# Antibody contacts on a helical surface of HUA2

The surface covered by the binder consisted of helices and adjoining loops, with charged, polar and hydrophobic side chains lying close together. It belonged to ENHANCER OF AG-4 protein 2 (HUA2) of Arabidopsis thaliana, and the binder was an antibody Fv.

Target sequence: EAAISRDAFEGMLETLSRTRESIGRATRLAIDCAKYGLASEVVELLIRKLESESHFHRKVDLFFLVDSITQHSHSQKGIAGASYVPTVQAALPRLLGAAAPPGTGASDNRRKCLKVLKLWLERKVFPESLLRRYIDDIRASG

Starting design: VH: QVQLVESGGGLVKPGGSLRLSCAASGFTFSDYYMSWIRQAPGKGLEWVSYISSSGSTIYYADSVKGRFTISRDNAKSSLYLQMNSLRAEDTAVYYCARESWSDEYNPWSGYFDYWGQGTLVTVSS VL: DIQMTQSPSSLSASVGDRVTITCQASQDISNYLNWYQQKPGKAPKLLIYDASNLKTGVPSRFSGSGSGTDFTFTISGLQPEDIATYYCQQYDNLPLTFGGGTKVEIK

The predicted pose of the binder on its target:
């Protein structure tokens, strides 16, 4: 059910690692949540987890999960109603602000986030003008 | 055991066309990104193109964009490169290569654990 | 495009010698750097991925280190079968680019 899927996803975020298995499992749980109309709630959990995370490498792990969910939704592989693409698009300022903050400690974060944004641009995941603005914003904040 | 076997190379005049094939065996072809990489005689390696496991995402080096088309047939475990408007500088051994799977998640890919033996393409008048 | 500069372009060493090859990227590529071996007349073979990870089945005399822009590949005790050209390759950004190669010979 919806509450069980959300609780499972939230629990998976606590143990998320940068492995294909870990990100893949969390992605499948997120897709299950979207089937119950919970895409906005999942994205809000991701934002809050990113904003509260103190370790820059963990922020990258979480943002790579955002990438995995977004690309799964965009490719339509097993996802009914591609609902994460518009939801993530609306949340990008908060997601990027948390994942790729300014300052010398997060230069690797900004570089990795820029690489993901450029990949999304090439794959036409989001509107080109929007992505170019976010790319420019991250470059200026460095 | 993983095997990649290229074919279709040969001699062709400038402006001509060739179609390269790569037959894959020993692994689940449809799970892997594939690339073409070339090496001019006596020279280094140059990446040409890649194609995602489903075929939905394709990338080309600028030197071949608009002239070459990568494709795959997952039912036949085969990778293809259609080369049009060939130029002398396209002369090379062409390798197909399988993208390596890492345990670490990486939104972009780029290392190749298995390569075919290559097929020679010579473009000369 | 990210330029990869390999040094030296060639070298000669004796069996048992320690051989060091360097690779410099024109920009920070984190650890997204691979090393390949190409024996004469053969296709390249992956030895090391992500700067320092030895591919399964590759002898332990091969190693890699570095991050950012400066990378090192080492053969700790050169063997006759290690005669080859070695290439670094970055995958931080498209297009994927290779170093110019280092030809290793036995003197």
């Amino acid at each position: 059910e919806a509450a069980i899927s959300r609780d499972a996803f939230e629990g998976m975020l606590e143990t998320l690692s940068r492995t294909r298995e870990s990100i893949g499992r969390a992605t499948r749980l997120a897709i299950d949540c979207a089937k119950y109309g919970l895409a906005s709630e999942v994205v809000e959990l991701l934002i809050r987890k990113l904003e509260s995370e103190s370790h820059f490498h963990r922020k990258v792990d979480l943002f790579f999960l955002v990438d995995s969910i977004t690309q799964h939704s965009h490719s339509q592989k097993g996802i009914a109603g591609a609902s994460y693409v518009p939801t993530v698009q609306a949340a990008l300022p908060r997601l990027l602000g948390a994942a790729a903050p300014p300052g010398t400690g997060a230069s690797d974060n900004r570089r990795k986030c820029l690489k993901v944004l450029k990949l999304w641009l090439e794959r036409k995941v989001f509107p080109e003008s929007l992505l170019r603005r976010y790319i420019d914003d991250i470059r200026a904040s460095g | 055991q993983v095997q990649l076997v290229e074919s279709g190379g040969g001699l062709v005049k400038p402006g001509g066309s060739l179609r390269l094939s790569c037959a894959a065996s020993g692994f689940t072809f449809s799970d892997y990104y594939m690339s073409w990489i070339r090496q001019a005689p006596g020279k280094g390696l140059e990446w040409v193109s890649y194609i995602s496991s489903s075929g939905s995402t394709i990338y080309y080096a600028d030197s071949v964009k608009g002239r070459f088309t990568i494709s795959r047939d997952n039912a036949k475990s085969s990778l293809y490169l259609q080369m049009n408007s060939l130029r002398a500088e396209d002369t090379a051994v062409y390798y197909c290569a399988r993208e390596s799977w890492s345990d670490e998640y990486n939104p972009w890919s780029g290392y190749f654990d298995y390569w075919g033996q290559g097929t020679l393409v010579t473009v000369s008048s | 495009d990210i330029q990869m500069t390999q040094s030296p372009s060639s070298l000669s060493a004796s069996v048992g010698d320690r051989v060091t090859i360097t690779c410099q990227a024109s920009q920070d590529i984190s650890n997204y750097l691979n090393w390949y071996q190409q024996k004469p007349g053969k296709a390249p073979k992956l030895l090391i991925y992500d700067a320092s990870n030895l591919k399964t089945g590759v002898p332990s005399r091969f190693s890699g280190s570095g991050s950012g822009t400066d990378f090192t590949f080492t053969i700790s005790g050169l063997q006759p079968e290690d005669i080859a050209t070695y290439y670094c390759q970055q995958y931080d950004n498209l297009p994927l680019t290779f170093g110019g190669g280092t030809k290793v010979e036995i003197k």

All structures were computed, and each reported effect rested on a predicted assessment of the interface rather than a measurement. Numbering is sequential along each chain. H: and L: mark the binder's heavy and light chains, and target residues have no prefix. Each trial was built on and compared with the best design so far, called the parent.

## The heavy-chain loops

The starting design had no reliable placement on the target, so its contacts were unknown. Trial 1 introduced H:W101L+H:S102T+H:S109E into CDR-H3. The replacements were neutral for predicted binding, left the placement unresolved and were dropped.

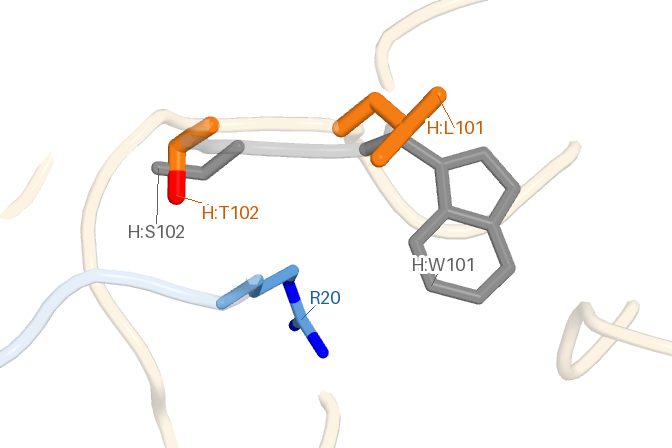
H:W101L+H:S102T beside R20, with old side chains gray, new ones orange and target residues blue. Dashes in these pictures mark polar contacts in a single prediction; the description keeps to bonds found in a majority of the models.

Trial 2 made H:W101L+H:S102T+H:W108F in the same loop. The modelled grip neither tightened nor loosened, and the starting design remained the parent.

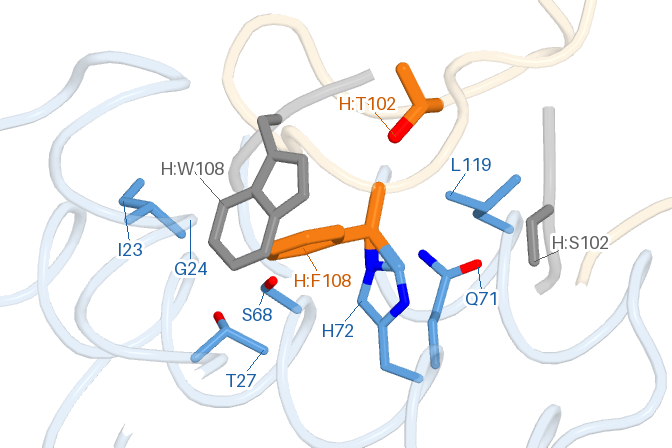
H:W108F+H:S102T near I23, S68, Q71 and L119, with the old binder overlaid on the new pose.

Trial 3 spanned the heavy-chain loops with H:D31S+H:T57D+H:W101L+H:S102T. The model returned equally poor binding, again without dependable contacts, although this variant became the parent.

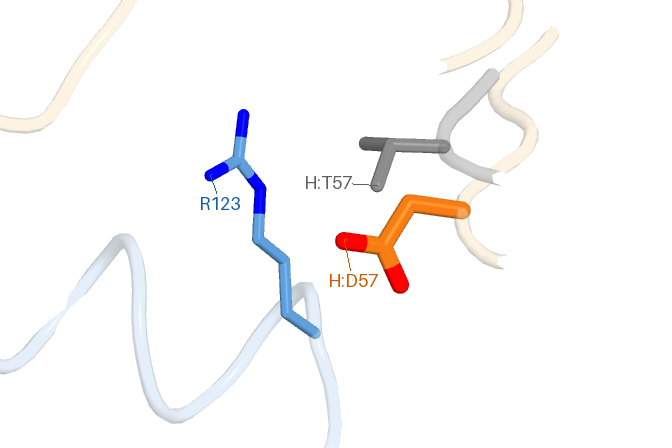
H:T57D beside R123.

## CDR-H2, CDR-H3 and the light chain

Trial 4 combined H:D57W+L:S30D, at CDR-H2 and CDR-L1 positions with no assignable contacts. The predicted interface strengthened greatly, and both were kept. In a now well-defined pose, H:W57 lay against H74 and R123, while L:D30 formed a salt bridge with R111, close to the like-charged D108. Aromatic packing and charge pairing may both have helped, but their shares were not separated.

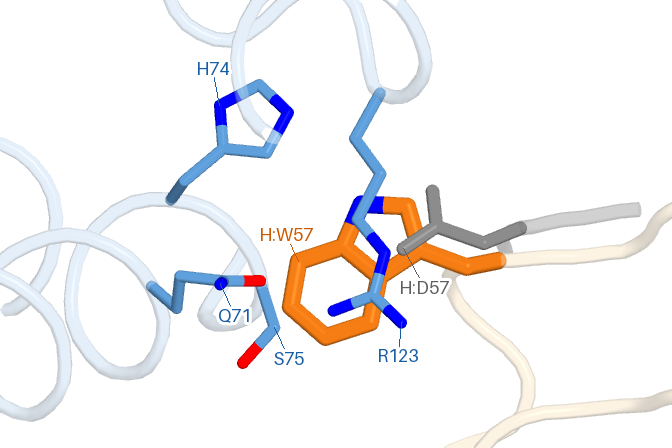
H:D57W among Q71, H74, S75 and R123.

Trial 5 made H:E104D+H:N106Q+H:P107G+L:D92W. In the parent, H:E104 paired with R18, H:N106 grazed R20, H:P107 rested on F64 and D67, and L:D92 held K115 by a salt bridge and a backbone hydrogen bond. The set was a large downgrade to predicted binding and was discarded. No reliable pose remained, perhaps because charge pairs were disrupted and glycine made the loop more flexible.

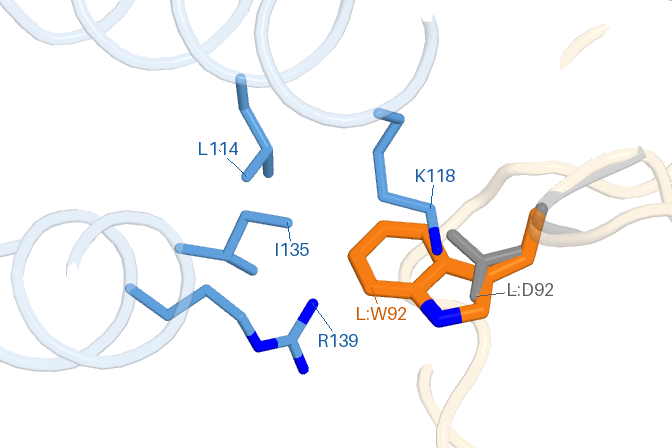
L:D92W near L114, K118, I135 and R139, with the old binder overlaid.

Trial 6 made H:S31D+H:W57E+L:D30S, replacing the tryptophan on H74 and R123 and the aspartate on R111; H:S31 had no stable contact. The modelled grip probably loosened, and the parent stood. The binder sat differently, with H:E57 against T19 and R20 and L:S30 hydrogen-bonded to Q76.

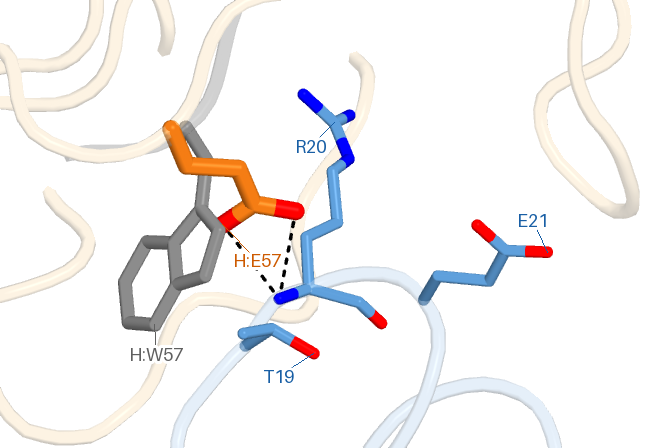
H:W57E near T19, R20 and E21, with the old binder overlaid.

Trial 7 replaced the same residues through H:S31D+H:W57T+L:D30S. The model indicated severely impaired binding, and the variant was dropped. It could not be placed reliably, plausibly for lack of the aromatic packing, the R111 salt bridge or both.

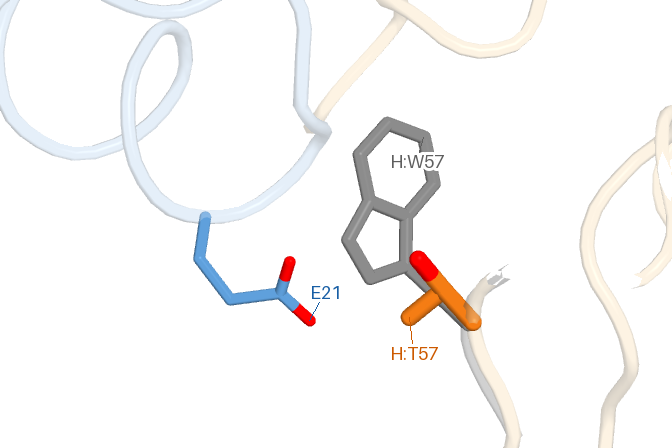
H:W57T near E21, with the old binder overlaid.

Trial 8 made H:D103E+H:E104N+H:Y105H+H:W108Q. H:D103 had bonded backbone to backbone with R20, H:E104 had paired with R18, and H:W108 had covered F64, K115 and V116. H:Y105 had nestled among R18, R20, I23, F64 and S68, hydrogen-bonding to D67 and the backbones of R18 and S68. The predicted interface weakened greatly, and the set was rejected. The pose became uncertain, suggesting that this stretch of CDR-H3 anchored the binder, though no single replacement could be blamed.

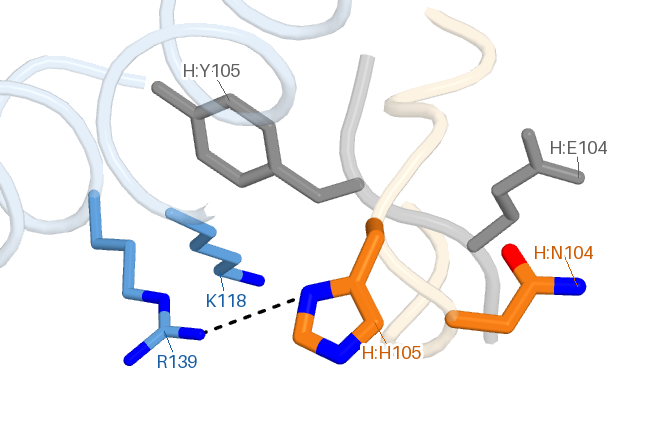
H:Y105H+H:E104N near K118 and R139, with the old binder overlaid.

Trial 9, H:S31D+H:W57D+L:D30S, again replaced the partners of H74, R123 and R111. It was a probable downgrade to predicted binding and was not kept. The binder adopted a different pose, with H:D57 at T19 and the R20 backbone and L:S30 at Q76. Together with trials 6 and 7, this suggested that the parent's orientation depended on H:W57, L:D30 or both, although H:S31D accompanied each test.

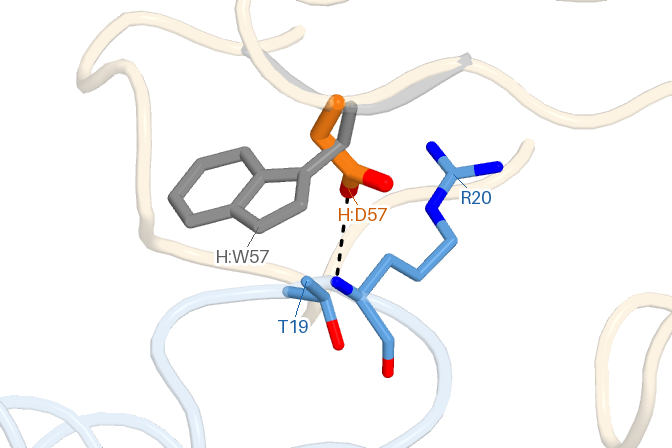
H:W57D near T19 and R20, with the old binder overlaid.

## Around R20 and E122

Trial 10 made H:S31D+H:D103R+L:N93D+L:L94R. H:S31 had no stable partner, H:D103 bonded to the R20 backbone, L:N93 brushed K115 and E122, and L:L94 just reached E122. The modelled grip tightened, giving a new parent. L:R94 formed a salt bridge with E122 despite the nearby R123, and L:D30 gained one with K112, while H:Y59 lost its packing on E122 and R123. H:R103 preserved the backbone bond, and neither new aspartate made steady contact. The added charge pairs were a likely, unproven, explanation.

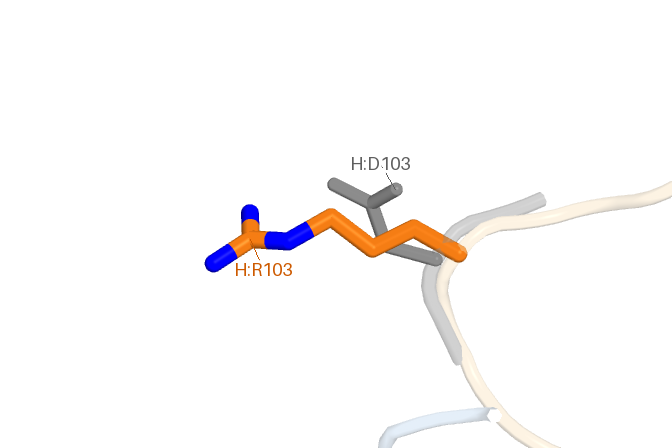
H:D103R, with no target residue close enough to draw.

Trial 11 made H:S35H+H:W57S+H:Y105S. H:S35 had no lasting contact, H:W57 met H74 and R123, and H:Y105 occupied the site around I23, F64 and D67. Computed binding was severely impaired, and the parent stayed. The pose shifted, with H:S57 on E122 and H:S105 on T19 and R20, and CDR-H3 lost its backbone bonds to R20. The serines were probably too small to replace the aromatic rings.

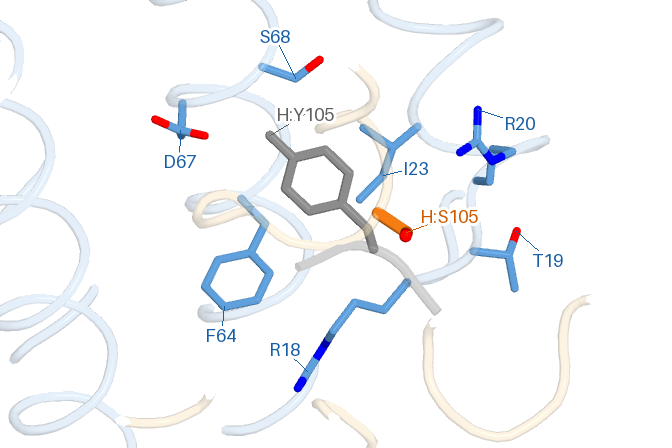
H:Y105S among R18, T19, R20, I23, F64, D67 and S68.

## The R111 edge and positions behind the interface

Trial 12 made H:S35H+L:D30Y, replacing the noncontacting serine and the aspartate that bridged R111 and K112 near D108. The model left the interface about as strong, and the pair was not retained. L:Y30 leaned on R111 and hydrogen-bonded to D108, and L:D92 gained a salt bridge with K118, possibly offsetting the lost pairs.

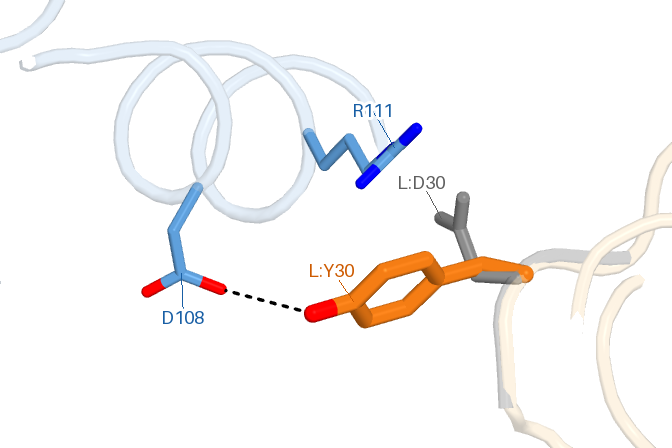
L:D30Y near D108 and R111, with the old binder overlaid.

Trial 13 made H:S35H+L:L96F, where neither old residue steadily touched the target. The pair was an upgrade to predicted binding and was carried forward. Neither new residue made steady contact either, so the contacts did not explain the gain.

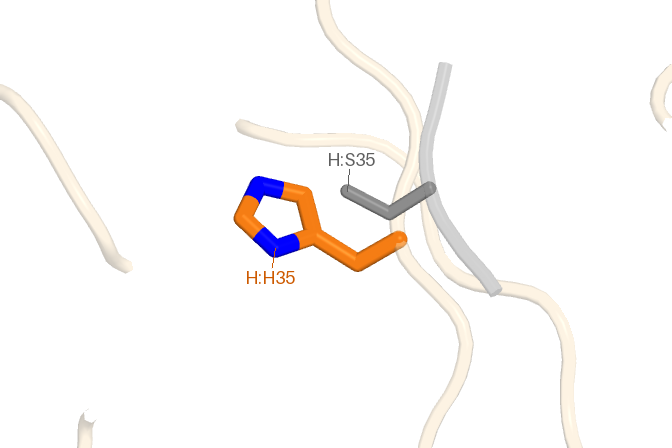
H:S35H, with no target residue close enough to draw.

Trial 14 tested L:D30Y alone, removing the salt bridges to R111 and K112. The modelled grip loosened, and the aspartate stayed. This time L:Y30 hydrogen-bonded to R18 and lay against R18 and K112, while H:W108 lost F64. This arrangement may have compensated less well than that of trial 12.

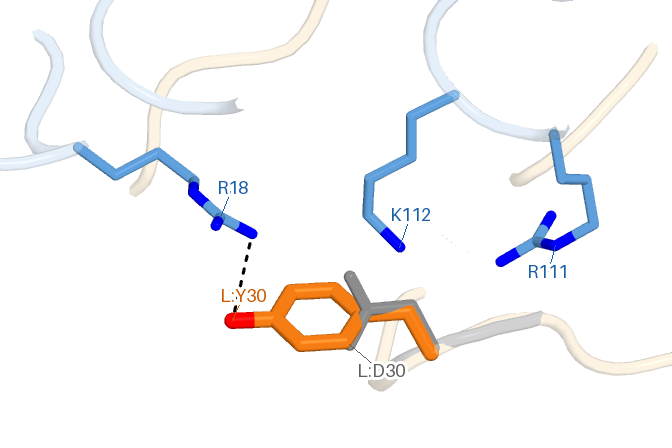
L:D30Y near R18, R111 and K112, with the old binder overlaid.

## From H74 to the helix bearing R111 and K115

Trial 15 made H:W57Y+H:T102V. The tryptophan had rested on H74 and R123, and the threonine's backbone had bonded to R20. The model gave slightly improved binding, and both were kept. H:Y57 preserved the packing, reached S75 and hydrogen-bonded to H74, while H:V102 only grazed R20. H:S56 also engaged S75, and H:Y33 settled against R123. A ring bearing a hydroxyl may have suited this polar patch, although it was not tested alone.

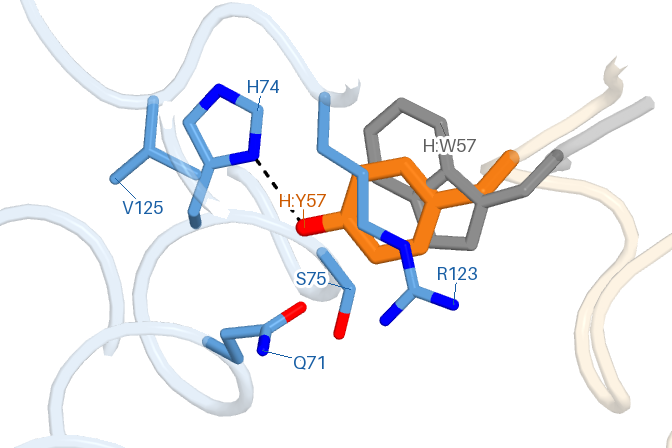
H:W57Y among Q71, H74, S75, R123 and V125.

Trial 16 applied L:D30Y to this parent, whose aspartate bridged only R111, still near D108. The predicted interface was essentially as strong, and the parent stood. L:Y30 lay on R111 and bonded to D108, and L:D28 formed a bridge to R111, perhaps replacing the lost one. The S75 contacts disappeared.

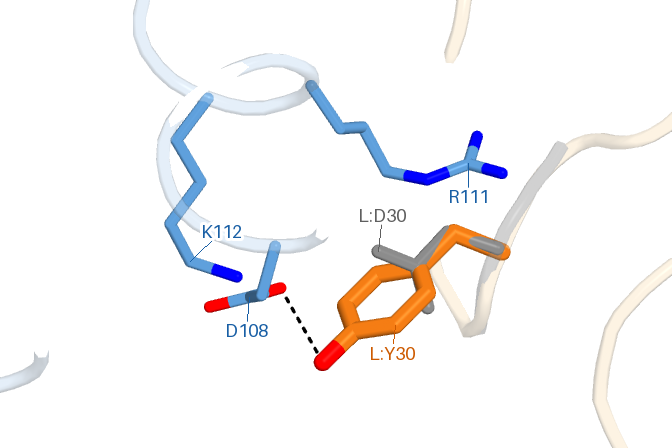
L:D30Y beside D108, R111 and K112.

Trial 17 made H:L101E+H:W108D, replacing a leucine on R20 and a tryptophan on F64, K112 and K115. The pair was roughly neutral for predicted binding and was not adopted. H:E101 still met R20, while H:D108 touched L119 and formed a salt bridge with K115. On this basic surface, charge pairing may have made up for lost aromatic packing.

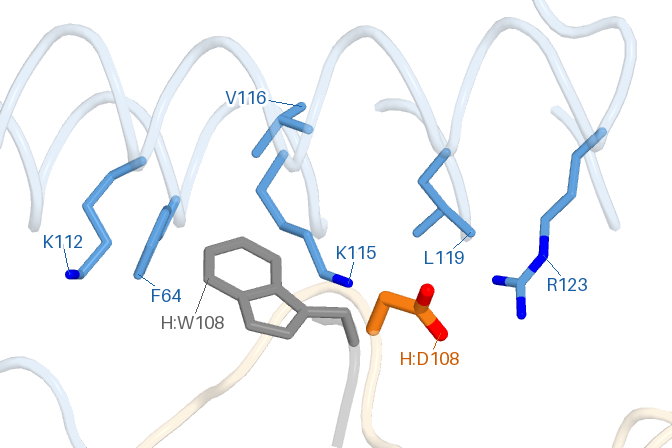
H:W108D among F64, K112, K115, V116, L119 and R123.

Trial 18 made H:S109A+L:D30Y, replacing a serine without steady contact and the aspartate paired with R111. The modelled grip tightened, and both were kept. L:Y30 rested on R111, H:P107 moved from F64 to L119, and H:Y105 gained a bond to the S68 backbone while leaving R20. Since L:D30Y alone was neutral in this parent, the gain pointed to H:S109A. The alanine had no stable target contact and may have acted through loop shape.

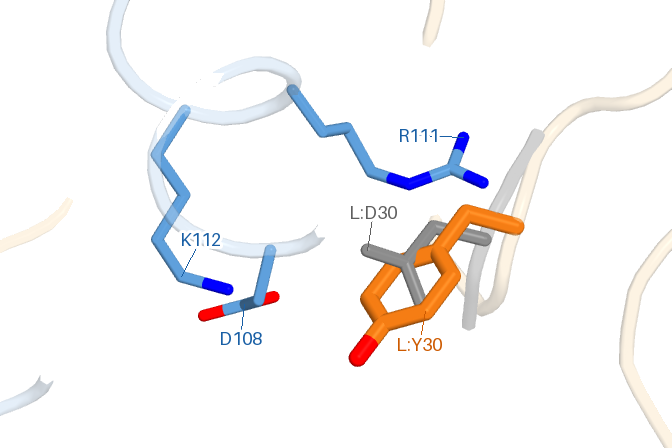
L:D30Y with D108, R111 and K112.

## The interface as a whole

Trial 18 gave the best design, with a confidently modelled interface and far better predicted binding than the start. It carried H:S35H+H:T57Y+H:W101L+H:S102V+H:D103R+H:S109A and L:S30Y+L:N93D+L:L94R+L:L96F.

Final design: VH: QVQLVESGGGLVKPGGSLRLSCAASGFTFSDYYMHWIRQAPGKGLEWVSYISSSGSYIYYADSVKGRFTISRDNAKSSLYLQMNSLRAEDTAVYYCARESLVREYNPWAGYFDYWGQGTLVTVSS VL: DIQMTQSPSSLSASVGDRVTITCQASQDIYNYLNWYQQKPGKAPKLLIYDASNLKTGVPSRFSGSGSGTDFTFTISGLQPEDIATYYCQQYDDRPFTFGGGTKVEIK

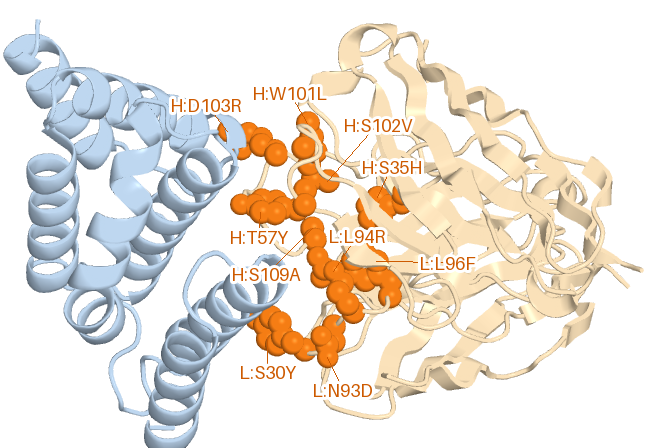
The final complex, with the target pale blue, the binder pale orange and side chains that differ from the start as orange spheres.

The predictions favored a CDR-H3 whose backbone bonded to R18 and R20, with H:Y105 packed against I23 and F64 and hydrogen-bonded to D67. They also favored an aromatic residue at H:57 against H74 and R123, an acid at L:92 facing K115, and arginine at L:94 facing E122, although these preferences came from combined replacements. Away from direct contact, they preferred alanine at H:109 and the pair H:H35 and L:F96.

Along the basic helix the models allowed more choice: L:30 accepted aspartate or, depending on the parent, tyrosine, and H:108 accepted tryptophan or, alongside H:L101E, aspartate. The predictions argued against small or acidic residues at H:57, against giving up H:Y105, and against changing the H:104 to H:107 stretch while removing the acid that faced K115.